The target is a jacalin-type lectin domain-containing protein from the fig, Ficus carica, and the sequence used may represent a single domain. The binding site spans several strands and neighbouring loops.

Target sequence: MYIAKVGPWGGSGGRAWDDKSHTGINTIYLSHGDCIGSFQVIYRNQGSQPIIGVKHQCGADGFKDETIGLGVGEVIVKVSGYFGSARQHTVVRSLTFTTNRRTYGPYGKQEGEHFDFPIQRGVIVGFFGATGDVLDSIGFHLSC

Starting nanobody (VHH) sequence: EVQLVESGGGLVQAGGSLRLSCVASGIAFSESALAWYRQPPGNERDWVATIFRDHTQYADSVKGRFTVSRDNAKNTLYLQMNSLEPEDTATYYCWDDDNKIWGQGTLVTVSS

Predicted complex (target, then binder):
Amino acid sequence: MYIAKVGPWGGSGGRAWDDKSHTGINTIYLSHGDCIGSFQVIYRNQGSQPIIGVKHQCGADGFKDETIGLGVGEVIVKVSGYFGSARQHTVVRSLTFTTNRRTYGPYGKQEGEHFDFPIQRGVIVGFFGATGDVLDSIGFHLSC
Amino acid sequence: EVQLVESGGGLVQAGGSLRLSCVASGIAFSESALAWYRQPPGNERDWVATIFRDHTQYADSVKGRFTVSRDNAKNTLYLQMNSLEPEDTATYYCWDDDNKIWGQGTLVTVSS
Repeated sequence: MYIAKVGPWGGSGGRAWDDKSHTGINTIYLSHGDCIGSFQVIYRNQGSQPIIGVKHQCGADGFKDETIGLGVGEVIVKVSGYFGSARQHTVVRSLTFTTNRRTYGPYGKQEGEHFDFPIQRGVIVGFFGATGDVLDSIGFHLSC
Repeated sequence: EVQLVESGGGLVQAGGSLRLSCVASGIAFSESALAWYRQPPGNERDWVATIFRDHTQYADSVKGRFTVSRDNAKNTLYLQMNSLEPEDTATYYCWDDDNKIWGQGTLVTVSS
């Protein structure tokens, strides 16, 4: 078993962050408008208090907040979205999370270059990316 | 100064119910990650439940029997404990994960 980095998608701006690897995803909080603003993940921590990830945010005004709560046995099977120009930078414009149960999103605005990553084997165990005023790039750690 | 004060512990018969309270001061209560832990006699402190924003999560041993909640107007965290078992006997502690602060604890004894 090993951990692979997948992505990132987006631009080269912002300040890099890495939530590292955990045992799975419990909840994703994000904000969106013409792009993706903030991003925060609650990670599973088998038998112990869940890991409350850092809120990755700078000052994006007027964005709508969303909560993606994954149920027992619900796992992300595809991450898709768009990246392109907004706010004078290449940033993450839109995100969609597809699980074995439903689709969450699309959030943001589906403009720019499309990316689509189906997860055939493994599970997402963490996220990484970069954030300036908004989410500049995003990727994830995949346990195979 | 951050302070957490637990109350509501006591002696209860198996199958009974009890509600614990934890009054917090000196924290940004509504934005805090707050939890309940318990320490059975002679054992280590075990995680029980966590609340953060609209997220709640429970240890497997208490799922379906215990409910964590909070009242932001009163800066109070609650633990509703139903269908209590002798194995739930412990000192219960409130925990602020942001400030890394424990309360003083409240003893719960479940008799058979």

Residues are numbered sequentially along each chain, not by an antibody scheme. The target's strands contribute Asn26, Thr27, Tyr29, Gln40, Ile42, Asp65 and Thr67 to the site, and its loops add Gly47 to Pro50, Ile52, Lys55 and Val72. The starting nanobody meets this surface through CDR2 and its framework residues Tyr37 and Trp47. All structures and outcomes are computed, not measured. Each mutant is compared with the baseline, the best design so far.

## Mutant 1: R53V and H55V

With R53V and H55V in place, predicted binding falls sharply. In the baseline's CDR2, Arg53 lies against the target's Tyr29 and hydrogen-bonds to its Gln40, while His55 bonds to the target's Asn26 and touches its Ile42. Valine side chains can form neither bond. The mutant cannot be placed reliably, and the two edits' effects cannot be separated.

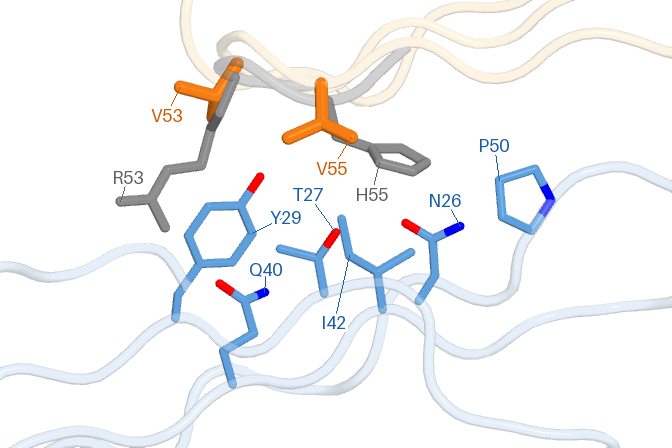
R53V and H55V overlaid on the baseline pose near target Asn26, Tyr29 and Gln40, with old side chains gray, new ones orange and target residues blue. Dashes in these pictures mark polar contacts in a single prediction; the description keeps to bonds found in a majority of the models.

## Mutant 2: H55Q

The thing to know about H55Q is that it greatly weakens the predicted interaction. Glutamine could in principle replace histidine's hydrogen bond to the target's Asn26, yet no dependable pose emerges. Polarity alone is apparently insufficient here.

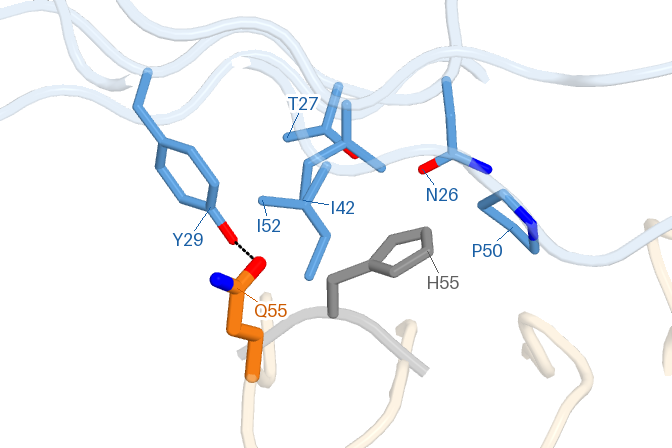
H55Q beside target Asn26, Thr27 and Ile42.

## Mutant 3: F52H and R53S

Between the F52H and R53S mutant and the baseline, predicted binding strongly favors the baseline. The nanobody's Phe52, in CDR2, nestles among the target's Tyr29, Gln40, Ile42 and Ile52. Histidine is smaller and more polar, and serine lacks arginine's reach toward Gln40. Either change could explain the uncertain pose.

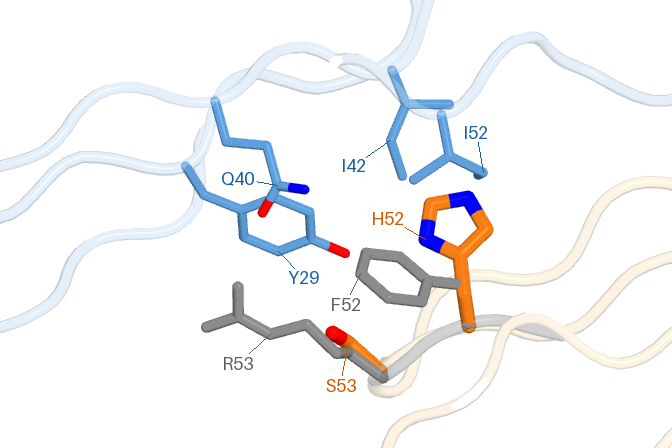
F52H and R53S overlaid on the baseline pose, with target Tyr29, Gln40, Ile42 and Ile52.

## Mutant 4: Q57N

Given Q57N, the mutant is expected to fall far short of the baseline in binding. Gln57 of CDR2 rests on the target's Pro50. Asparagine keeps the amide but is one carbon shorter, and the model finds no convincing pose, perhaps because this position needs the reach.

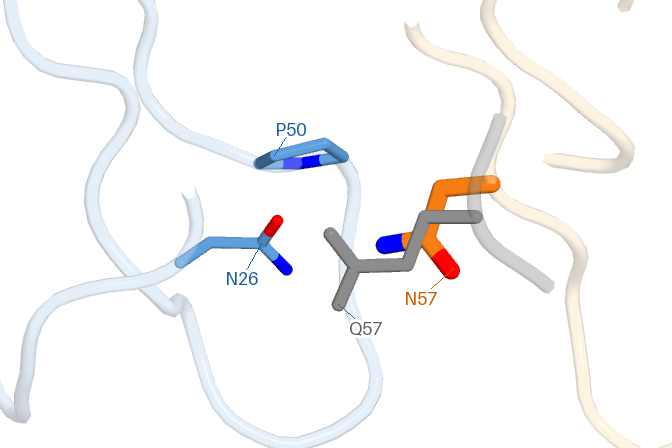
Q57N near target Asn26 and Pro50.

## Mutant 5: T50L

Should T50L be made, predicted recognition of the target improves greatly. Thr50, at the start of CDR2, touches the target's Gln49 and Pro50. Leucine keeps both contacts and extends to the target's Ile52. New hydrogen bonds also join the nanobody's Asp54, Gln57 and Asp97 to the target's Thr67, Asn26 and Gln49, respectively. The larger hydrophobic side chain probably seats the whole interface better. This mutant becomes the baseline.

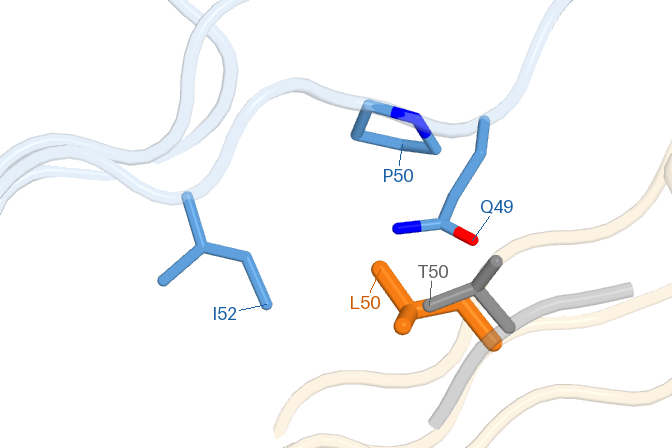
T50L with target Gln49, Pro50 and Ile52.

## Mutant 6: D54L

Engineered into the baseline, D54L is predicted to loosen binding greatly. Asp54 of CDR2 hydrogen-bonds to the target's Tyr29 and Thr67, whereas leucine makes no lasting contact. Though similar in size, it offers these hydroxyl-bearing residues no polar partner, which likely explains the loss.

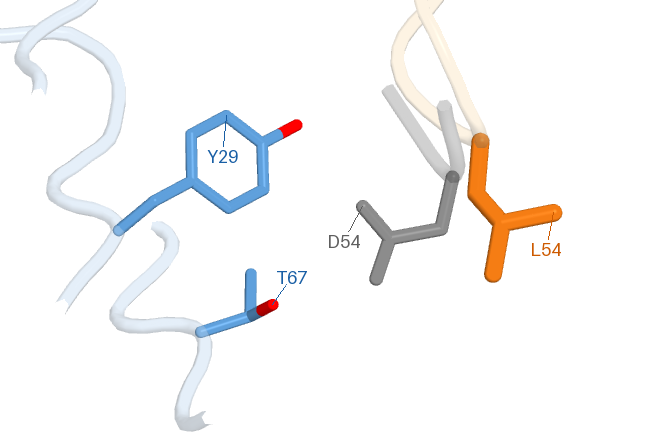
D54L beside target Tyr29 and Thr67.

## Mutant 7: R53I

With R53I in place, predicted binding falls. Isoleucine keeps neither arginine's packing against the target's Tyr29 nor its bond to Gln40, and the neighbouring Asp54 loses its bond to the target's Thr67. Arginine's contacts seem to outweigh any repulsion from the target's nearby, like-charged Lys55.

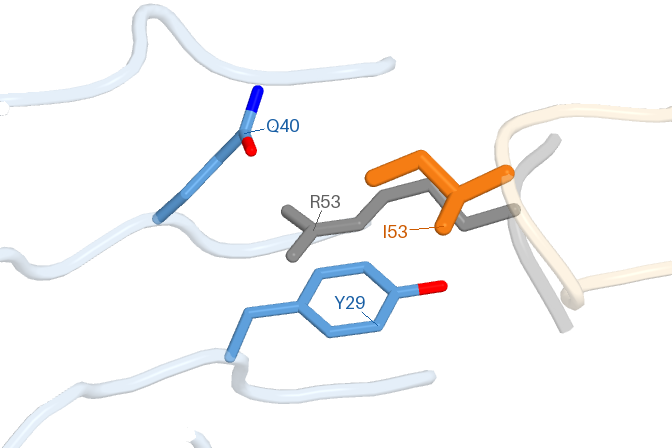
R53I near target Tyr29 and Gln40.

## Mutant 8: F52W

F52W greatly weakens the predicted interaction and leaves the pose unresolved. Tryptophan remains aromatic, but its double ring may not fit the space that phenylalanine occupies among the target's Tyr29, Gln40, Ile42 and Ile52.

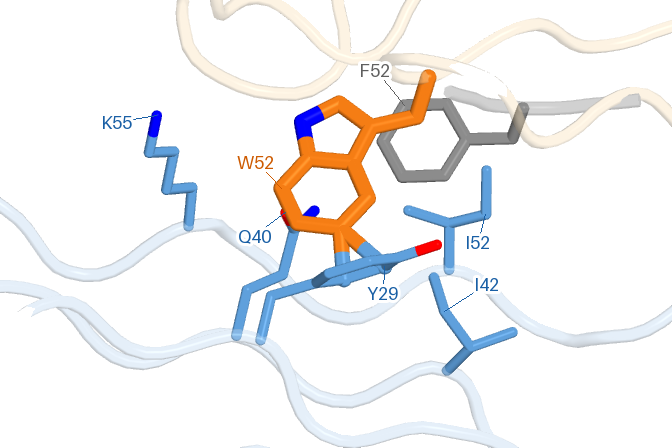
F52W among target Tyr29, Gln40, Ile42, Ile52 and Lys55.

## Mutant 9: H55S

Set against the baseline, H55S has the advantage in predicted binding. Histidine here bonds to the target's Asn26 and Thr27 and lies against its Ile42. Serine only grazes these residues and Tyr29, so its own contacts do not explain the gain. The nanobody's Asp54 now packs against the target's Thr67, suggesting that a small neighbour lets the loop settle closer. The edit is carried forward.

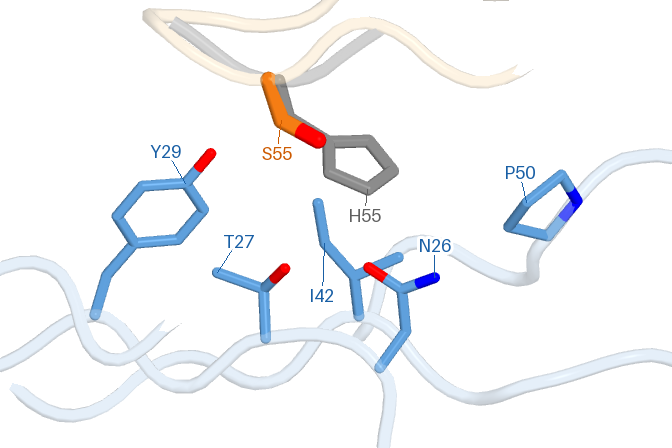
H55S with target Asn26, Thr27, Tyr29 and Ile42.

## Mutant 10: R53Y

Given R53Y, binding is expected to fall well below the baseline's. Tyrosine preserves the contact with the target's Tyr29 but not the hydrogen bond to Gln40. The nanobody's Gln57 gains packing against the target's Asn26, while Leu50 parts from the target's Ile52. As with isoleucine, the missing Gln40 bond is a plausible cause.

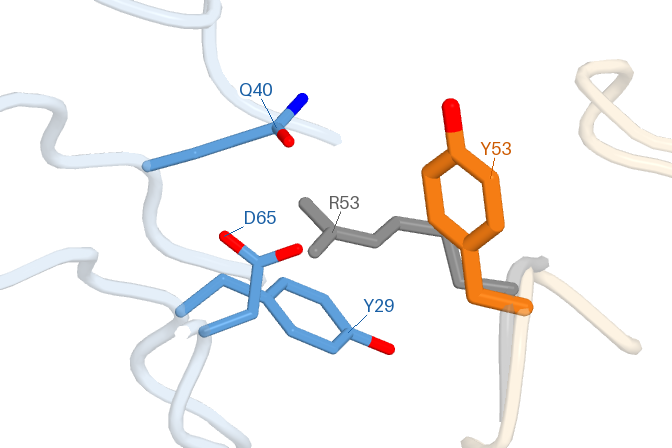
R53Y near target Tyr29, Gln40 and Asp65.

## Mutant 11: Q57Y and N99T

Should Q57Y and N99T be made, predicted recognition improves. Gln57 bonds to the target's Asn26 and touches its Pro50. Tyrosine spreads across Asn26, Ile42 and Pro50 and bonds to the target's Thr27. The nanobody's Ser55 takes over from Asp54 in bonding to the target's Tyr29, and Leu50 loses contact with the target's Ile52.

Position 99, in CDR3, has no persistent target contact before or after. The tyrosine is therefore the likelier source of the gain, although it is not tested alone. Both edits enter the baseline.

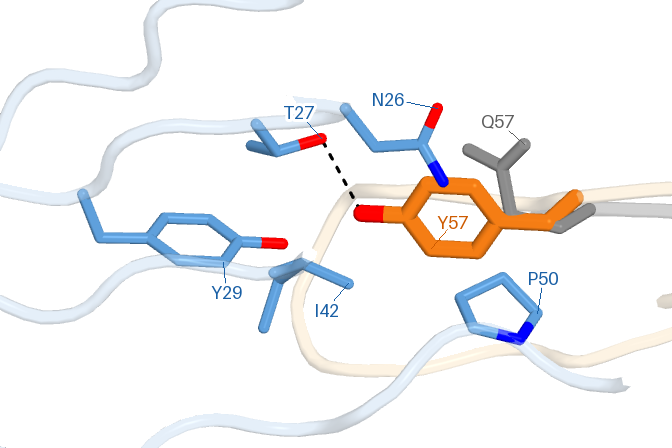
Q57Y with target Asn26, Thr27, Ile42 and Pro50.

## Mutant 12: F52D

Introduced into the baseline, F52D loosens predicted binding severely. Besides its ring contacts, Phe52 now makes a backbone hydrogen bond to the target's Tyr29. Aspartate removes the ring and would put a charge beside the target's Ile42 and Ile52, which may be why no reliable pose is found.

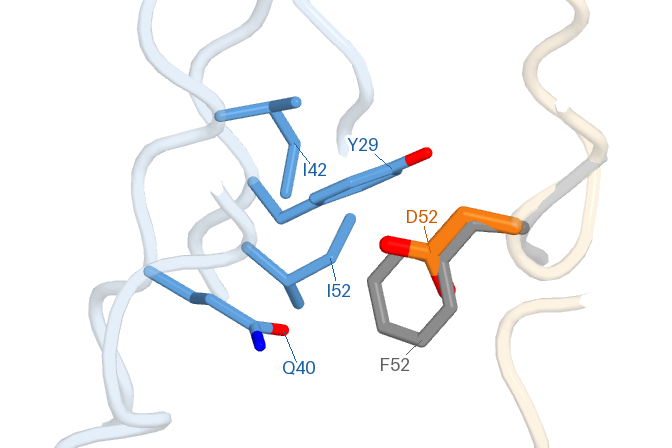
F52D overlaid on the baseline pose, with target Tyr29, Gln40, Ile42 and Ile52.

## Mutant 13: Y57F and D97K

With Y57F and D97K in place, predicted binding drops. Phenylalanine retains tyrosine's packing but lacks the hydroxyl to bond to the target's Thr27. In CDR3, lysine gives up aspartate's bond to the target's Gln49 and leans on its Ile52. That isoleucine regains the nanobody's Leu50 but loses Ala33 of CDR1. Either missing hydrogen bond could account for the decline.

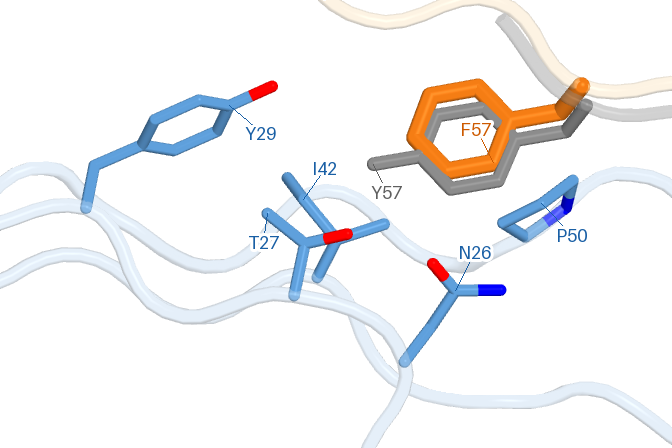
Y57F with target Asn26, Thr27, Ile42 and Pro50.

## Mutant 14: S55F

S55F greatly weakens the predicted interaction. Serine's bond to the target's Tyr29 disappears, and the ring lies against the target's Thr27, Thr67 and Gly69. The nanobody's Asp54 loses the packing against Thr67 that it gained with H55S, so bulk at position 55 seems to crowd its neighbour.

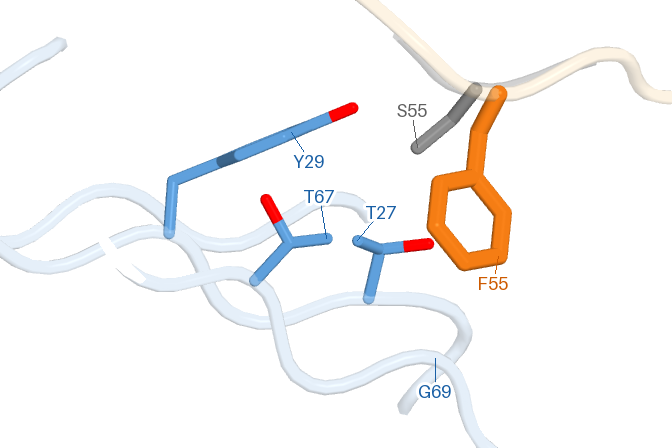
S55F among target Thr27, Tyr29, Thr67 and Gly69.

## Mutant 15: L50R

Between L50R and the baseline, the baseline holds a wide predicted advantage in binding. Leucine sits against the target's Gln49 and Pro50, whereas the arginine mutant has no trustworthy pose. A long, charged side chain is probably hard to accommodate against this uncharged stretch of loop.

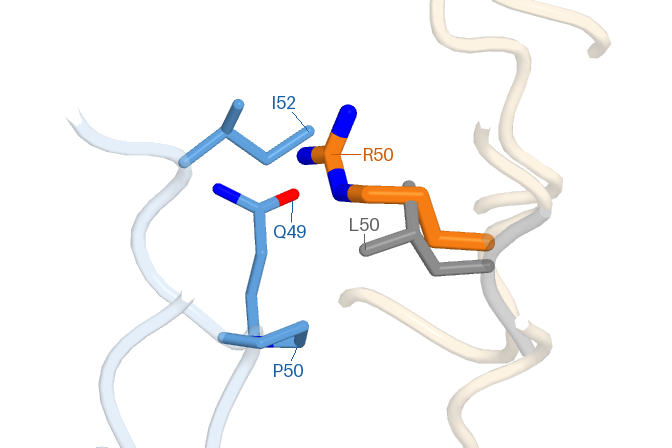
L50R near target Gln49, Pro50 and Ile52.

## Mutant 16: D54Y and D97Y

Given D54Y and D97Y, the mutant is expected to bind less well than the baseline. Tyr54 exchanges aspartate's contacts with the target's Thr67 for a backbone bond to its Tyr29. Tyr97 loses the bond to the target's Gln49, instead packing against Gln49 and Ile52 and bonding to the latter's backbone. The nanobody's Ala33 again loses that isoleucine. The new contacts apparently fail to compensate, though neither edit can be singled out.

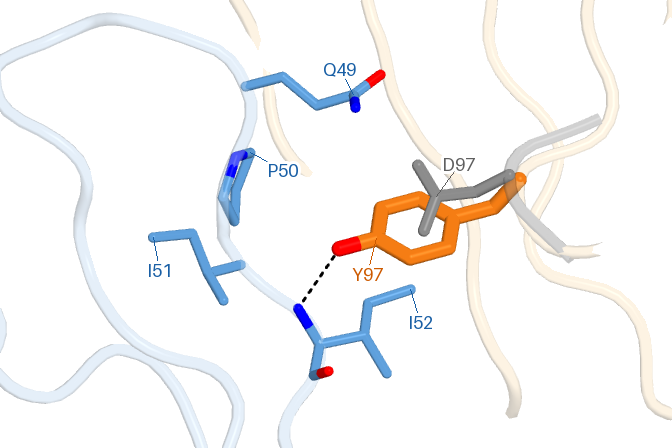
D97Y beside target Gln49, Pro50, Ile51 and Ile52.

## Mutant 17: F52S

Should F52S be made, predicted recognition deteriorates sharply, and the pose becomes uncertain. Serine would leave largely empty the space among the target's Tyr29, Gln40, Ile42 and Ile52. Together with the other replacements, this suggests that phenylalanine suits the site in both size and hydrophobicity.

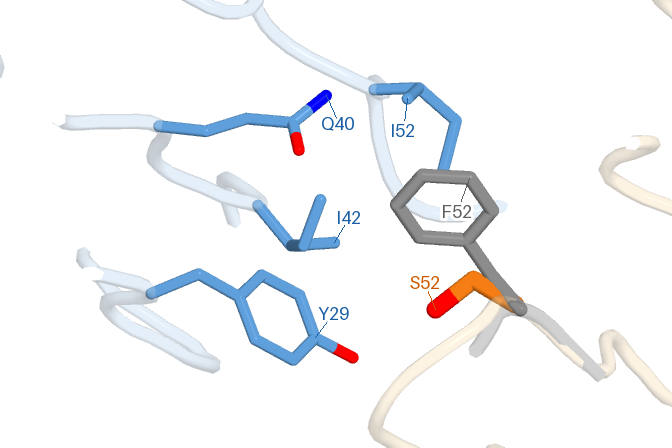
F52S overlaid on the baseline pose, with target Tyr29, Gln40, Ile42 and Ile52.

## Mutant 18: D97F

Engineered into the baseline, D97F greatly loosens predicted binding. The ring touches the target's Gln49 and Ile52 but cannot reproduce aspartate's hydrogen bond to Gln49. The nanobody's Tyr37 and Leu50 stop packing against Gln49, and Ala33 loses the target's Ile52. Like lysine and tyrosine, this larger residue appears to displace existing contacts.

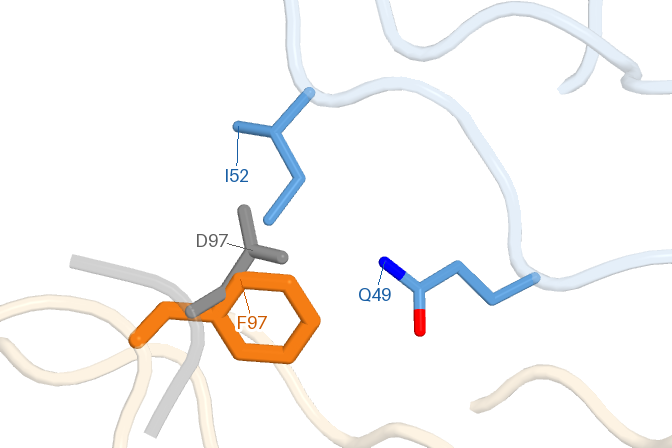
D97F with target Gln49 and Ile52.

## What the predictions favor

The best design is mutant 11, which carries T50L, H55S, Q57Y and N99T. It is predicted to bind far better than the starting nanobody, and its interface is modelled with confidence.

Final sequence: EVQLVESGGGLVQAGGSLRLSCVASGIAFSESALAWYRQPPGNERDWVALIFRDSTYYADSVKGRFTVSRDNAKNTLYLQMNSLEPEDTATYYCWDDDTKIWGQGTLVTVSS

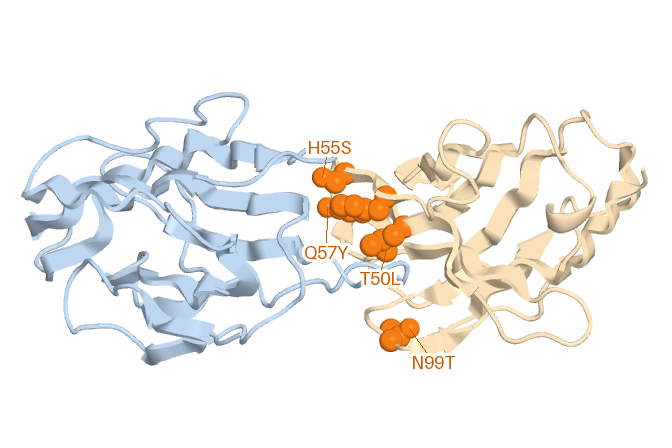
The whole final complex, with the target pale blue, the nanobody pale orange and the side chains that differ from the start as orange spheres.

Against the target's strands, the predictions favor a CDR2 built around Phe52, whose ring fits among the target's Tyr29, Gln40, Ile42 and Ile52. Beside it, they favor the long, polar Arg53 to reach the target's Gln40, Asp54 to bond to its Thr67, and a small Ser55 to bond to its Tyr29. At nanobody position 57, tyrosine appears to suit the surface, covering the target's Asn26, Ile42 and Pro50 while bonding to its Thr27.

Against the target's loop around Gln49 and Pro50, they favor a medium-sized hydrophobic residue, Leu50, alongside the framework's Tyr37 and Trp47. A short, polar Asp97 bonds to the target's Gln49 and leaves the nanobody's Ala33 in contact with the target's Ile52.

The predictions disfavor larger, smaller or polar substitutes for the nanobody's Phe52, replacements at 53 and 54 that sacrifice their hydrogen bonds, bulk at 55 or 97, a shorter amide at 57, and arginine at 50.